The binder covered a patch of helices and loops on a transglycosylase SLT domain-containing protein from Lysobacter capsici. The patch combined hydrophobic side chains with acidic and other polar groups, and the 63-residue minibinder lay across it with two helices.

Target sequence: MKAPDQAIVAQCFKESAFDECAGKGKHSAKGLMQVQPNAIKQVYAVRLKAKLGKTPSDIQKAAAFKEAKAAYDNDELYKGATNIQIGTEYLQYWLDKSNGDIAKAYAGYRGPEEPTYYNKIKITADKMDADPNSIKPLLEMKDLK

Starting binder: VEESEARFFRRLLRTIAIFLAAGNTGTAKEIFEQLRKNFPSYFKDSELAESLLKIIESFEERR

Here is the predicted structure of the unmutated complex.
Amino acid sequence: MKAPDQAIVAQCFKESAFDECAGKGKHSAKGLMQVQPNAIKQVYAVRLKAKLGKTPSDIQKAAAFKEAKAAYDNDELYKGATNIQIGTEYLQYWLDKSNGDIAKAYAGYRGPEEPTYYNKIKITADKMDADPNSIKPLLEMKDLK
Amino acid sequence: VEESEARFFRRLLRTIAIFLAAGNTGTAKEIFEQLRKNFPSYFKDSELAESLLKIIESFEERR
């Protein structure tokens, strides 16, 4: 199962306002989908498991984490396509872990500190779907509670 | 006002191209539809928007 395209659009706008350099010089979350260090590490581990066809050893996992940290430190996440690939793979990791429950997946993506995260994305995505001719849902998302 | 609108249009175009480059054609199409419907005058005069449309259509035909 995959997240709806409207939800990904709303998520991307909520995270960065479509600015591929969002967060630069300010905090650890980087780029279009505000990818954090642990997210890119998880994605590299998932990619490694898929490549091997089995659970990686501790040594192999540590090597994957080192590669993820190097990419993070080298600002690869401010390259738009890379950011979207990593961010959507991280969301897919949470979708798979949540058995396709989108609300749980977004809660996992954002963490417990913003419990309204998915609700804002869902309201915005539903408004976009009901009125596909308006960008107002995106612009008004900051005003949701 | 007009400058803010043009800036947002350009961000949407860039974002479409980024999603296409990342392989997320469905999301790229969704953003493209927002662009076409919200900014019809800018869309009609943009060679980049026309090129992105052709790219999106080519992916849909490969289904």

All structures and outcomes here were computed rather than measured, with each effect judged by how a structure prediction model scored the interface.

At the start, the binder's first helix set Phe8 against target Phe13, Phe18 and Ile135, and Phe19 against target Ile8, Cys12 and Ile84. Binder Arg14 formed a salt bridge with target Glu20. The second helix ran from target Asp5 and Val9 to the loop containing target Pro132 and Asn133.

The first variant, L12A/I18A/I31L, had stronger predicted binding than the starting design. On the binder's first helix, Ala12 still touched target Phe18, as leucine had. Ala18 kept the contact with target Gly80 but gave up those with Glu20 and Leu32, and binder Ala22 lost target Ala81. On the second helix, Leu31 retained target Val9 and also reached Phe18. Leucine branches farther from the backbone than isoleucine, which may have suited that hydrophobic surface, though no single substitution could be credited. This became the working design.

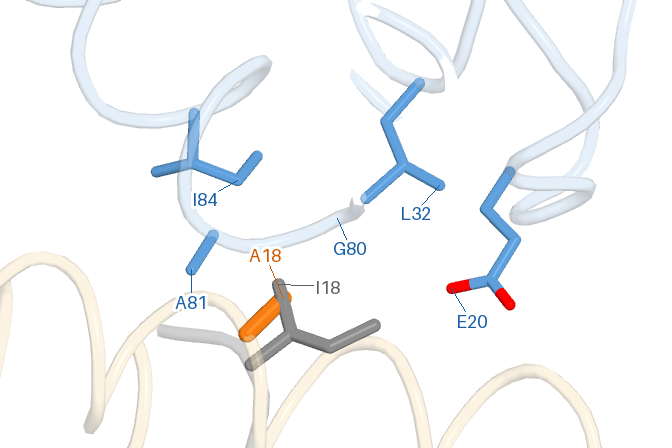
I18A is shown near target Glu20, Leu32, Gly80, Ala81 and Ile84, with the old side chain gray, the new one orange and target residues blue. Here and below, any dashes link polar atoms that lie close in one sampled model; a bond that most other predictions lack is treated as absent in the text.

A18D/F19A/E30R was computed to be highly unfavorable. The model could not place it with confidence, so its new contacts were unknown. Binder Phe19 had rested on target Ile8, Cys12 and Ile84, and alanine could hardly fill that space. Asp18 also put a charge where alanine had met target Gly80, while Arg30 reversed one on the second helix.

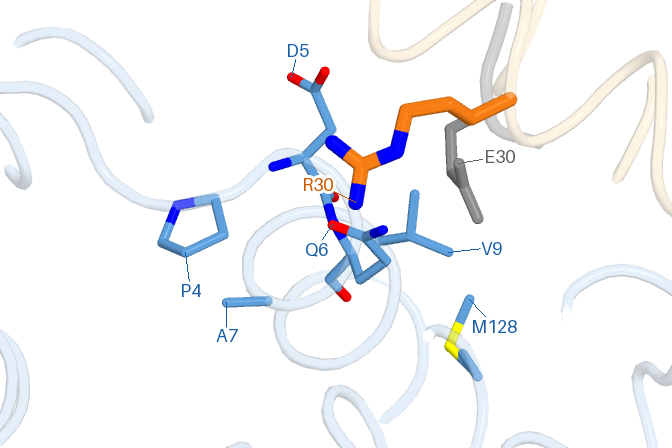
E30R is shown near target Asp5, Gln6, Val9 and Met128, with the variant overlaid on the earlier design's pose.

A22L on its own strengthened predicted binding. Alanine at this position on the binder's first helix had touched target Ile84 and Gln85, and leucine added Ala81. Nearby, binder Ala18 gained target Ala81 and binder Phe19 traded target Cys12 for Val9. Binder Thr27 packed against target Asp5 but lost its backbone hydrogen bond to that residue and its contact with Ile8. The larger hydrophobic side chain probably covered the target helix more fully, and Leu22 joined the working design.

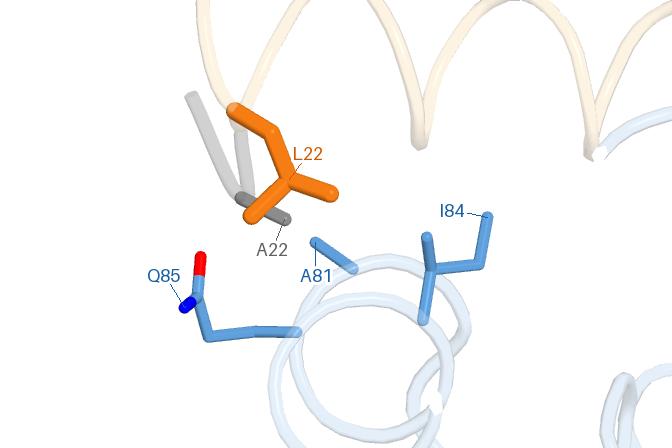
A22L is shown against target Ala81, Ile84 and Gln85.

With F19V/L22H/N24K, predicted binding was far weaker, and no reliable pose emerged. Valine shortened the binder side chain that had spanned target Ile8, Val9 and Ile84, while histidine put a polar ring in place of Leu22. Either could have disturbed the hydrophobic packing. Asn24, in the binder's loop, had only grazed target Asp5.

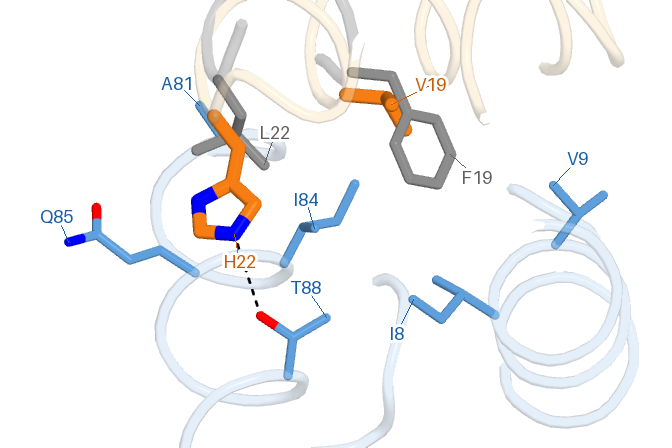
L22H and F19V are shown with target Ile8, Val9, Ala81, Ile84, Gln85 and Thr88.

R11Y/T27L/Q34A was much inferior to the working design by the score. On the first helix, Tyr11 still lay against target Phe18 and Asp19 but could not form arginine's salt bridge to Asp19. On the second, Leu27 lost threonine's hydrogen bond to target Asp5 while reaching Val9. Ala34 touched target Asn133, whereas glutamine had hydrogen-bonded to the backbone of Pro132. Each substitution removed a polar interaction, so this variant alone could not show which loss mattered.

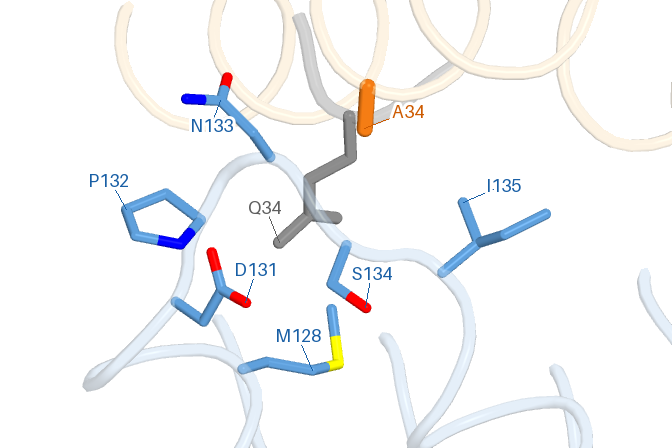
Q34A is shown beside target Met128 and the stretch from Asp131 to Ile135.

A12F/A18N/Q34F was expected to reduce affinity sharply. Binder Phe12 added target Leu138, and binder Asn18 hydrogen-bonded to target Glu20 and the backbone of Ala81. Binder Phe34 spread over target Met128, Pro132 and Asn133. Against these gains, the hydrogen bond from position 34 disappeared and binder Leu31 lost target Phe18. The contacts did not readily explain so large a drop.

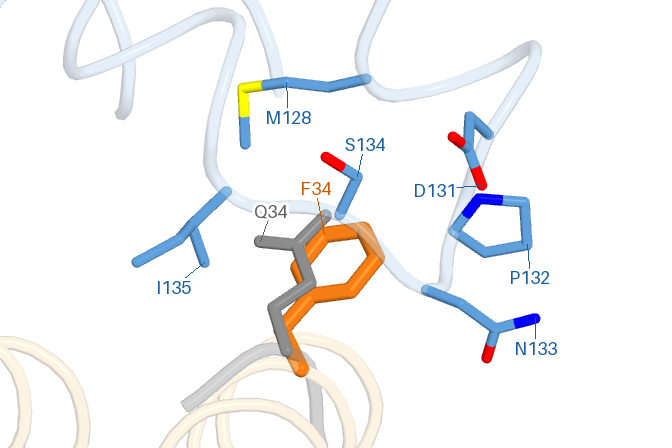
Q34F is shown with target Met128, Pro132, Asn133 and Ile135.

Predicted binding was also far weaker for L22P/N24K/L31F, whose placement was uncertain. Proline lacks the backbone hydrogen that a helix uses for bonding, and it removed the leucine covering target Ala81, Ile84 and Gln85. Binder Phe31 may also have been too bulky for leucine's place against target Val9 and Phe18.

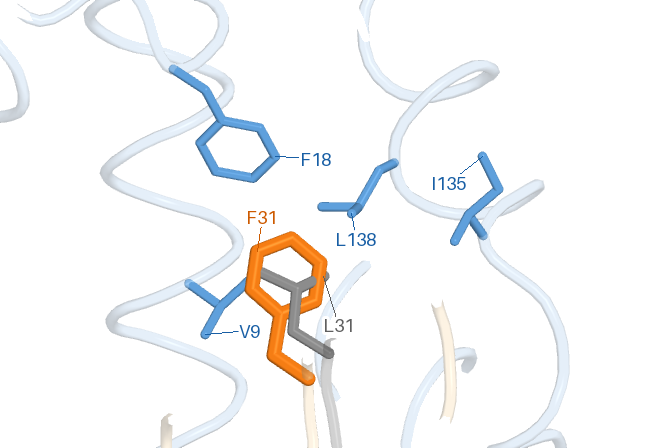
L31F is shown near target Val9, Phe18, Ile135 and Leu138.

R11F/A12F/A18W scored as greatly inferior and gave no trustworthy pose. It loaded the binder's first helix with aromatic rings, removing the charge that had paired with target Asp19. Tryptophan also replaced an alanine lying against target Gly80 and Ala81, where crowding was plausible.

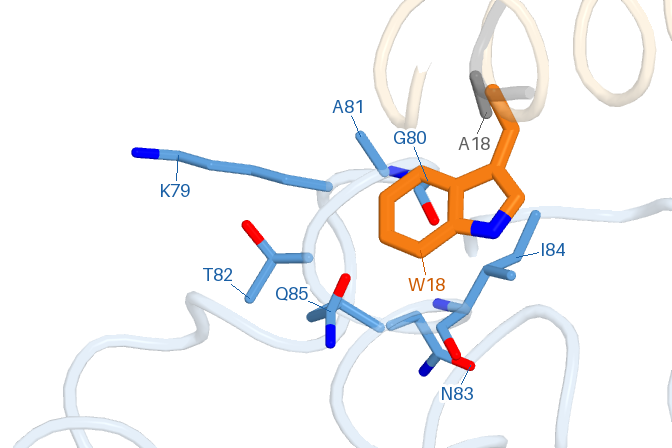
A18W is shown beside target Lys79 through Gln85, with the variant superimposed on the earlier design's pose.

The single substitution R11Y was computed to be strongly unfavorable. Without a dependable pose, the evidence lay in what had been removed: binder Arg11 had both packed on target Phe18 and paired with Asp19. Tyrosine can supply packing but no positive charge, suggesting that the salt bridge mattered. This substitution could have been enough to account for the result of R11Y/T27L/Q34A.

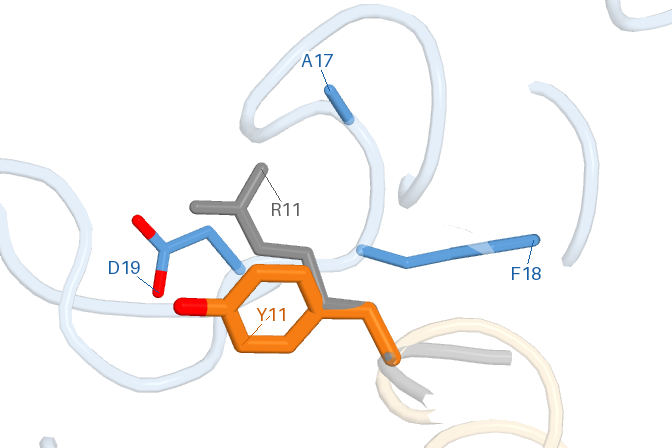
R11Y is shown near target Ala17, Phe18 and Asp19, with the variant overlaid on the earlier design's pose.

T27L alone made predicted binding much weaker. Leucine still touched target Asp5, but it could not reproduce threonine's hydrogen bond and gained no new partner. Binder Leu31 also lost target Phe18. In this setting, the substitution appeared to give up a polar contact without compensation.

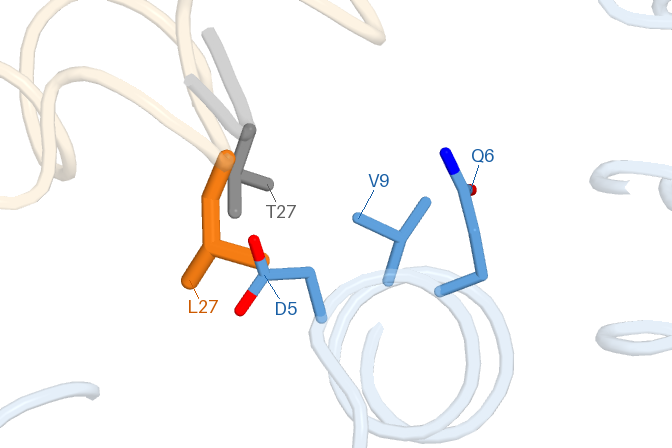
T27L is shown with target Asp5, Gln6 and Val9.

For A18G/F19P/K37Y, a large reduction in affinity was expected, and the model found no convincing arrangement. Adjacent glycine and proline would tend to destabilize the binder's first helix, besides removing the ring that lay on target Ile8, Val9 and Ile84. The effect of replacing binder Lys37, which had touched target Asn133, could not be separated out.

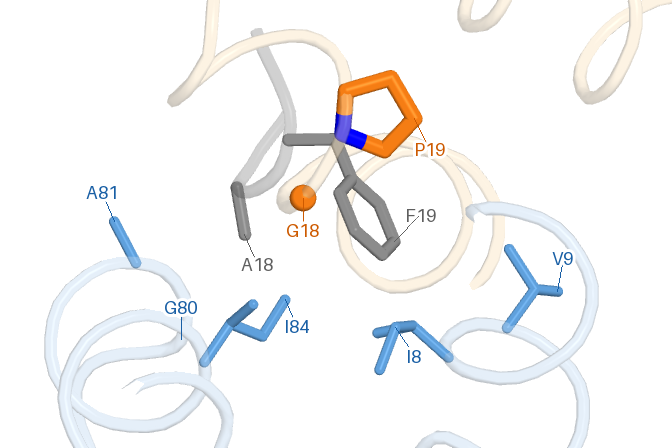
F19P and A18G are shown near target Ile8, Val9, Gly80, Ala81 and Ile84, with the variant placed on the earlier design's pose.

A18E/N24D/K37E was far inferior by the score. Binder Glu18 hydrogen-bonded to the backbone of target Ala81 but came close to Glu20. Binder Asp24 formed a salt bridge with target Lys2 but approached Asp5. Binder Glu37 stayed against target Asn133, while binder Phe19 lost target Val9 and binder Glu30 lost its hydrogen bond to target Gln6. Repulsion between the acidic groups may have outweighed the new bonds.

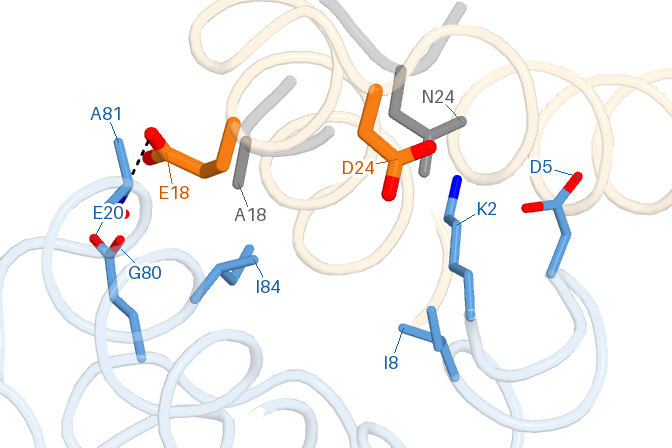
A18E and N24D are shown with target Lys2, Asp5, Glu20, Gly80 and Ala81.

R11L/Q34T/K37T was computed to be very unfavorable, with no credible pose. Like tyrosine, leucine at binder position 11 could not pair with target Asp19. The threonines shortened the side chains that had met target Pro132 and Asn133, and their branching near the backbone is less suited to a helix.

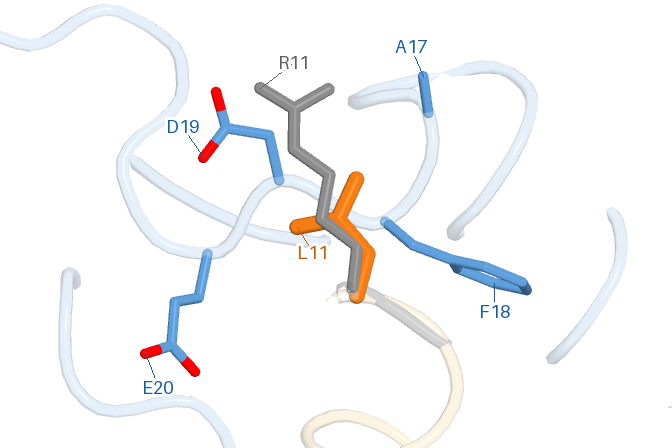
R11L is shown beside target Ala17, Phe18, Asp19 and Glu20, with the variant superimposed on the earlier design's pose.

T15I/L31N/K37N greatly weakened predicted binding and left the pose unresolved. Binder Thr15 and Leu31 had both touched target Phe18, and Leu31 had also met Val9. Isoleucine added bulk at position 15, while asparagine made position 31 polar and shortened position 37. A polar amide on that hydrophobic surface was one plausible cause.

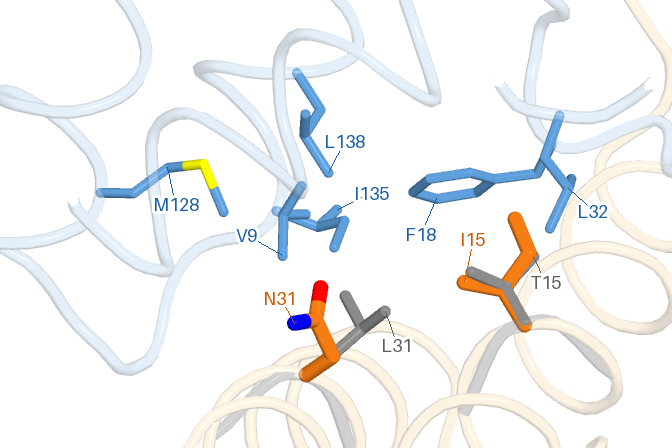
L31N and T15I are shown near target Val9, Phe18, Leu32, Met128, Ile135 and Leu138.

T27L/Q34A/F39Y was expected to enhance affinity. Binder Leu27 gave up the hydrogen bond to target Asp5 but reached Val9, and binder Asn24 now hydrogen-bonded to Asp5. Binder Ala34 exchanged glutamine's hold on target Pro132 for packing against Asn133 and Ile135, while binder Glu30 picked up Pro132. In the loop after the binder's second helix, Tyr39 only brushed target Ile135 and Leu139, whereas phenylalanine had packed on Ile135. Binder Leu31 lost target Phe18.

Because T27L had scored poorly alone, its effect evidently depended on the accompanying substitutions. The smaller residue at position 34 may have let the second helix settle differently, but neither Q34A nor F39Y was tested alone. All three were carried into the working design.

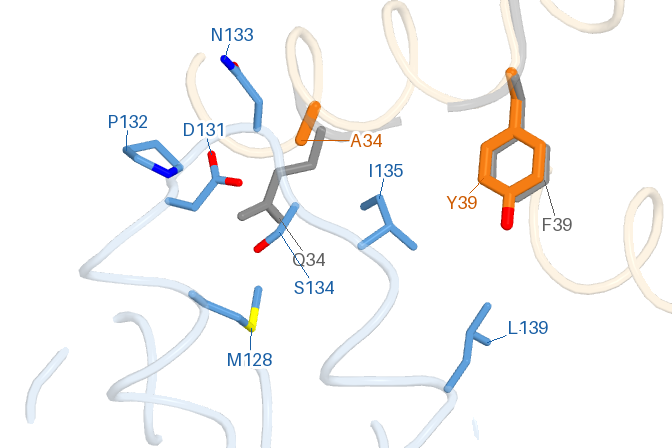
Q34A and F39Y are shown with target Met128, Pro132, Asn133, Ile135 and Leu139.

R11G/A18F/L31S had much weaker predicted binding and could not be positioned reliably. Glycine removed the binder's salt bridge to target Asp19, phenylalanine added bulk beside target Gly80 and Ala81, and serine withdrew hydrophobic packing from target Val9. Any of these could have contributed.

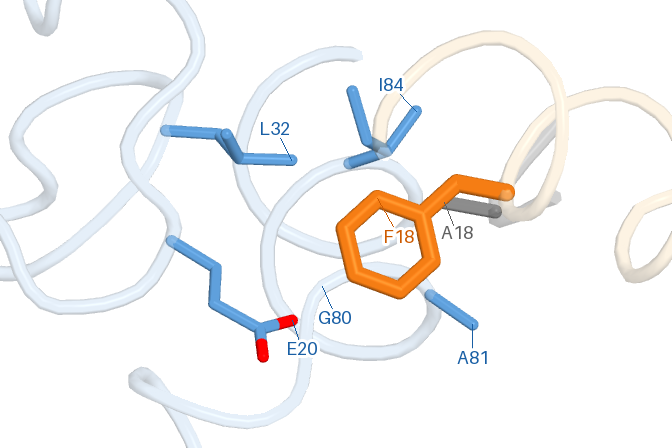
A18F is shown near target Glu20, Leu32, Gly80, Ala81 and Ile84.

The best design overall carried L12A/I18A/A22L/T27L/I31L/Q34A/F39Y. Its interface was modelled with confidence, and its predicted binding was far stronger than that of the starting binder.

Final binder: VEESEARFFRRALRTIAAFLALGNTGLAKELFEALRKNYPSYFKDSELAESLLKIIESFEERR

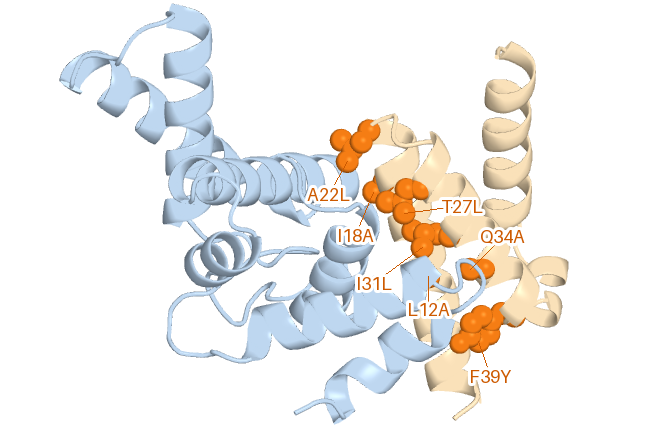
The whole final complex is shown with the target pale blue, the binder pale orange and the side chains that differ from the start as orange spheres.

The predictions favored a hydrophobic center with charged and polar partners around it. Binder Phe8 covered target Phe13, Phe18, Ile135 and Leu139, although it was never varied. Binder Phe19 lay on target Ile8, Val9 and Ile84, Leu22 on Ala81, Ile84 and Gln85, and Leu31 on Val9. At the edge, binder Arg11 and Arg14 paired with target Asp19 and Glu20, while binder Lys37 and Asn38 hydrogen-bonded to target Asn133. The clearest preferences, each supported by a single substitution, were for arginine over tyrosine at position 11 and leucine over alanine at position 22.

Alanine at binder positions 12, 18 and 34 was favored only as part of combinations, and Leu27 only in a setting where it reached target Val9 and binder Asn24 bonded to target Asp5. The predictions argued against removing the positive charge at position 11. Less certainly, since these substitutions came in groups, they also disfavored shrinking Phe19, making position 22 or 31 polar, placing bulky rings at position 18, putting proline in the first helix, and bringing acidic side chains close to target Asp5 or Glu20.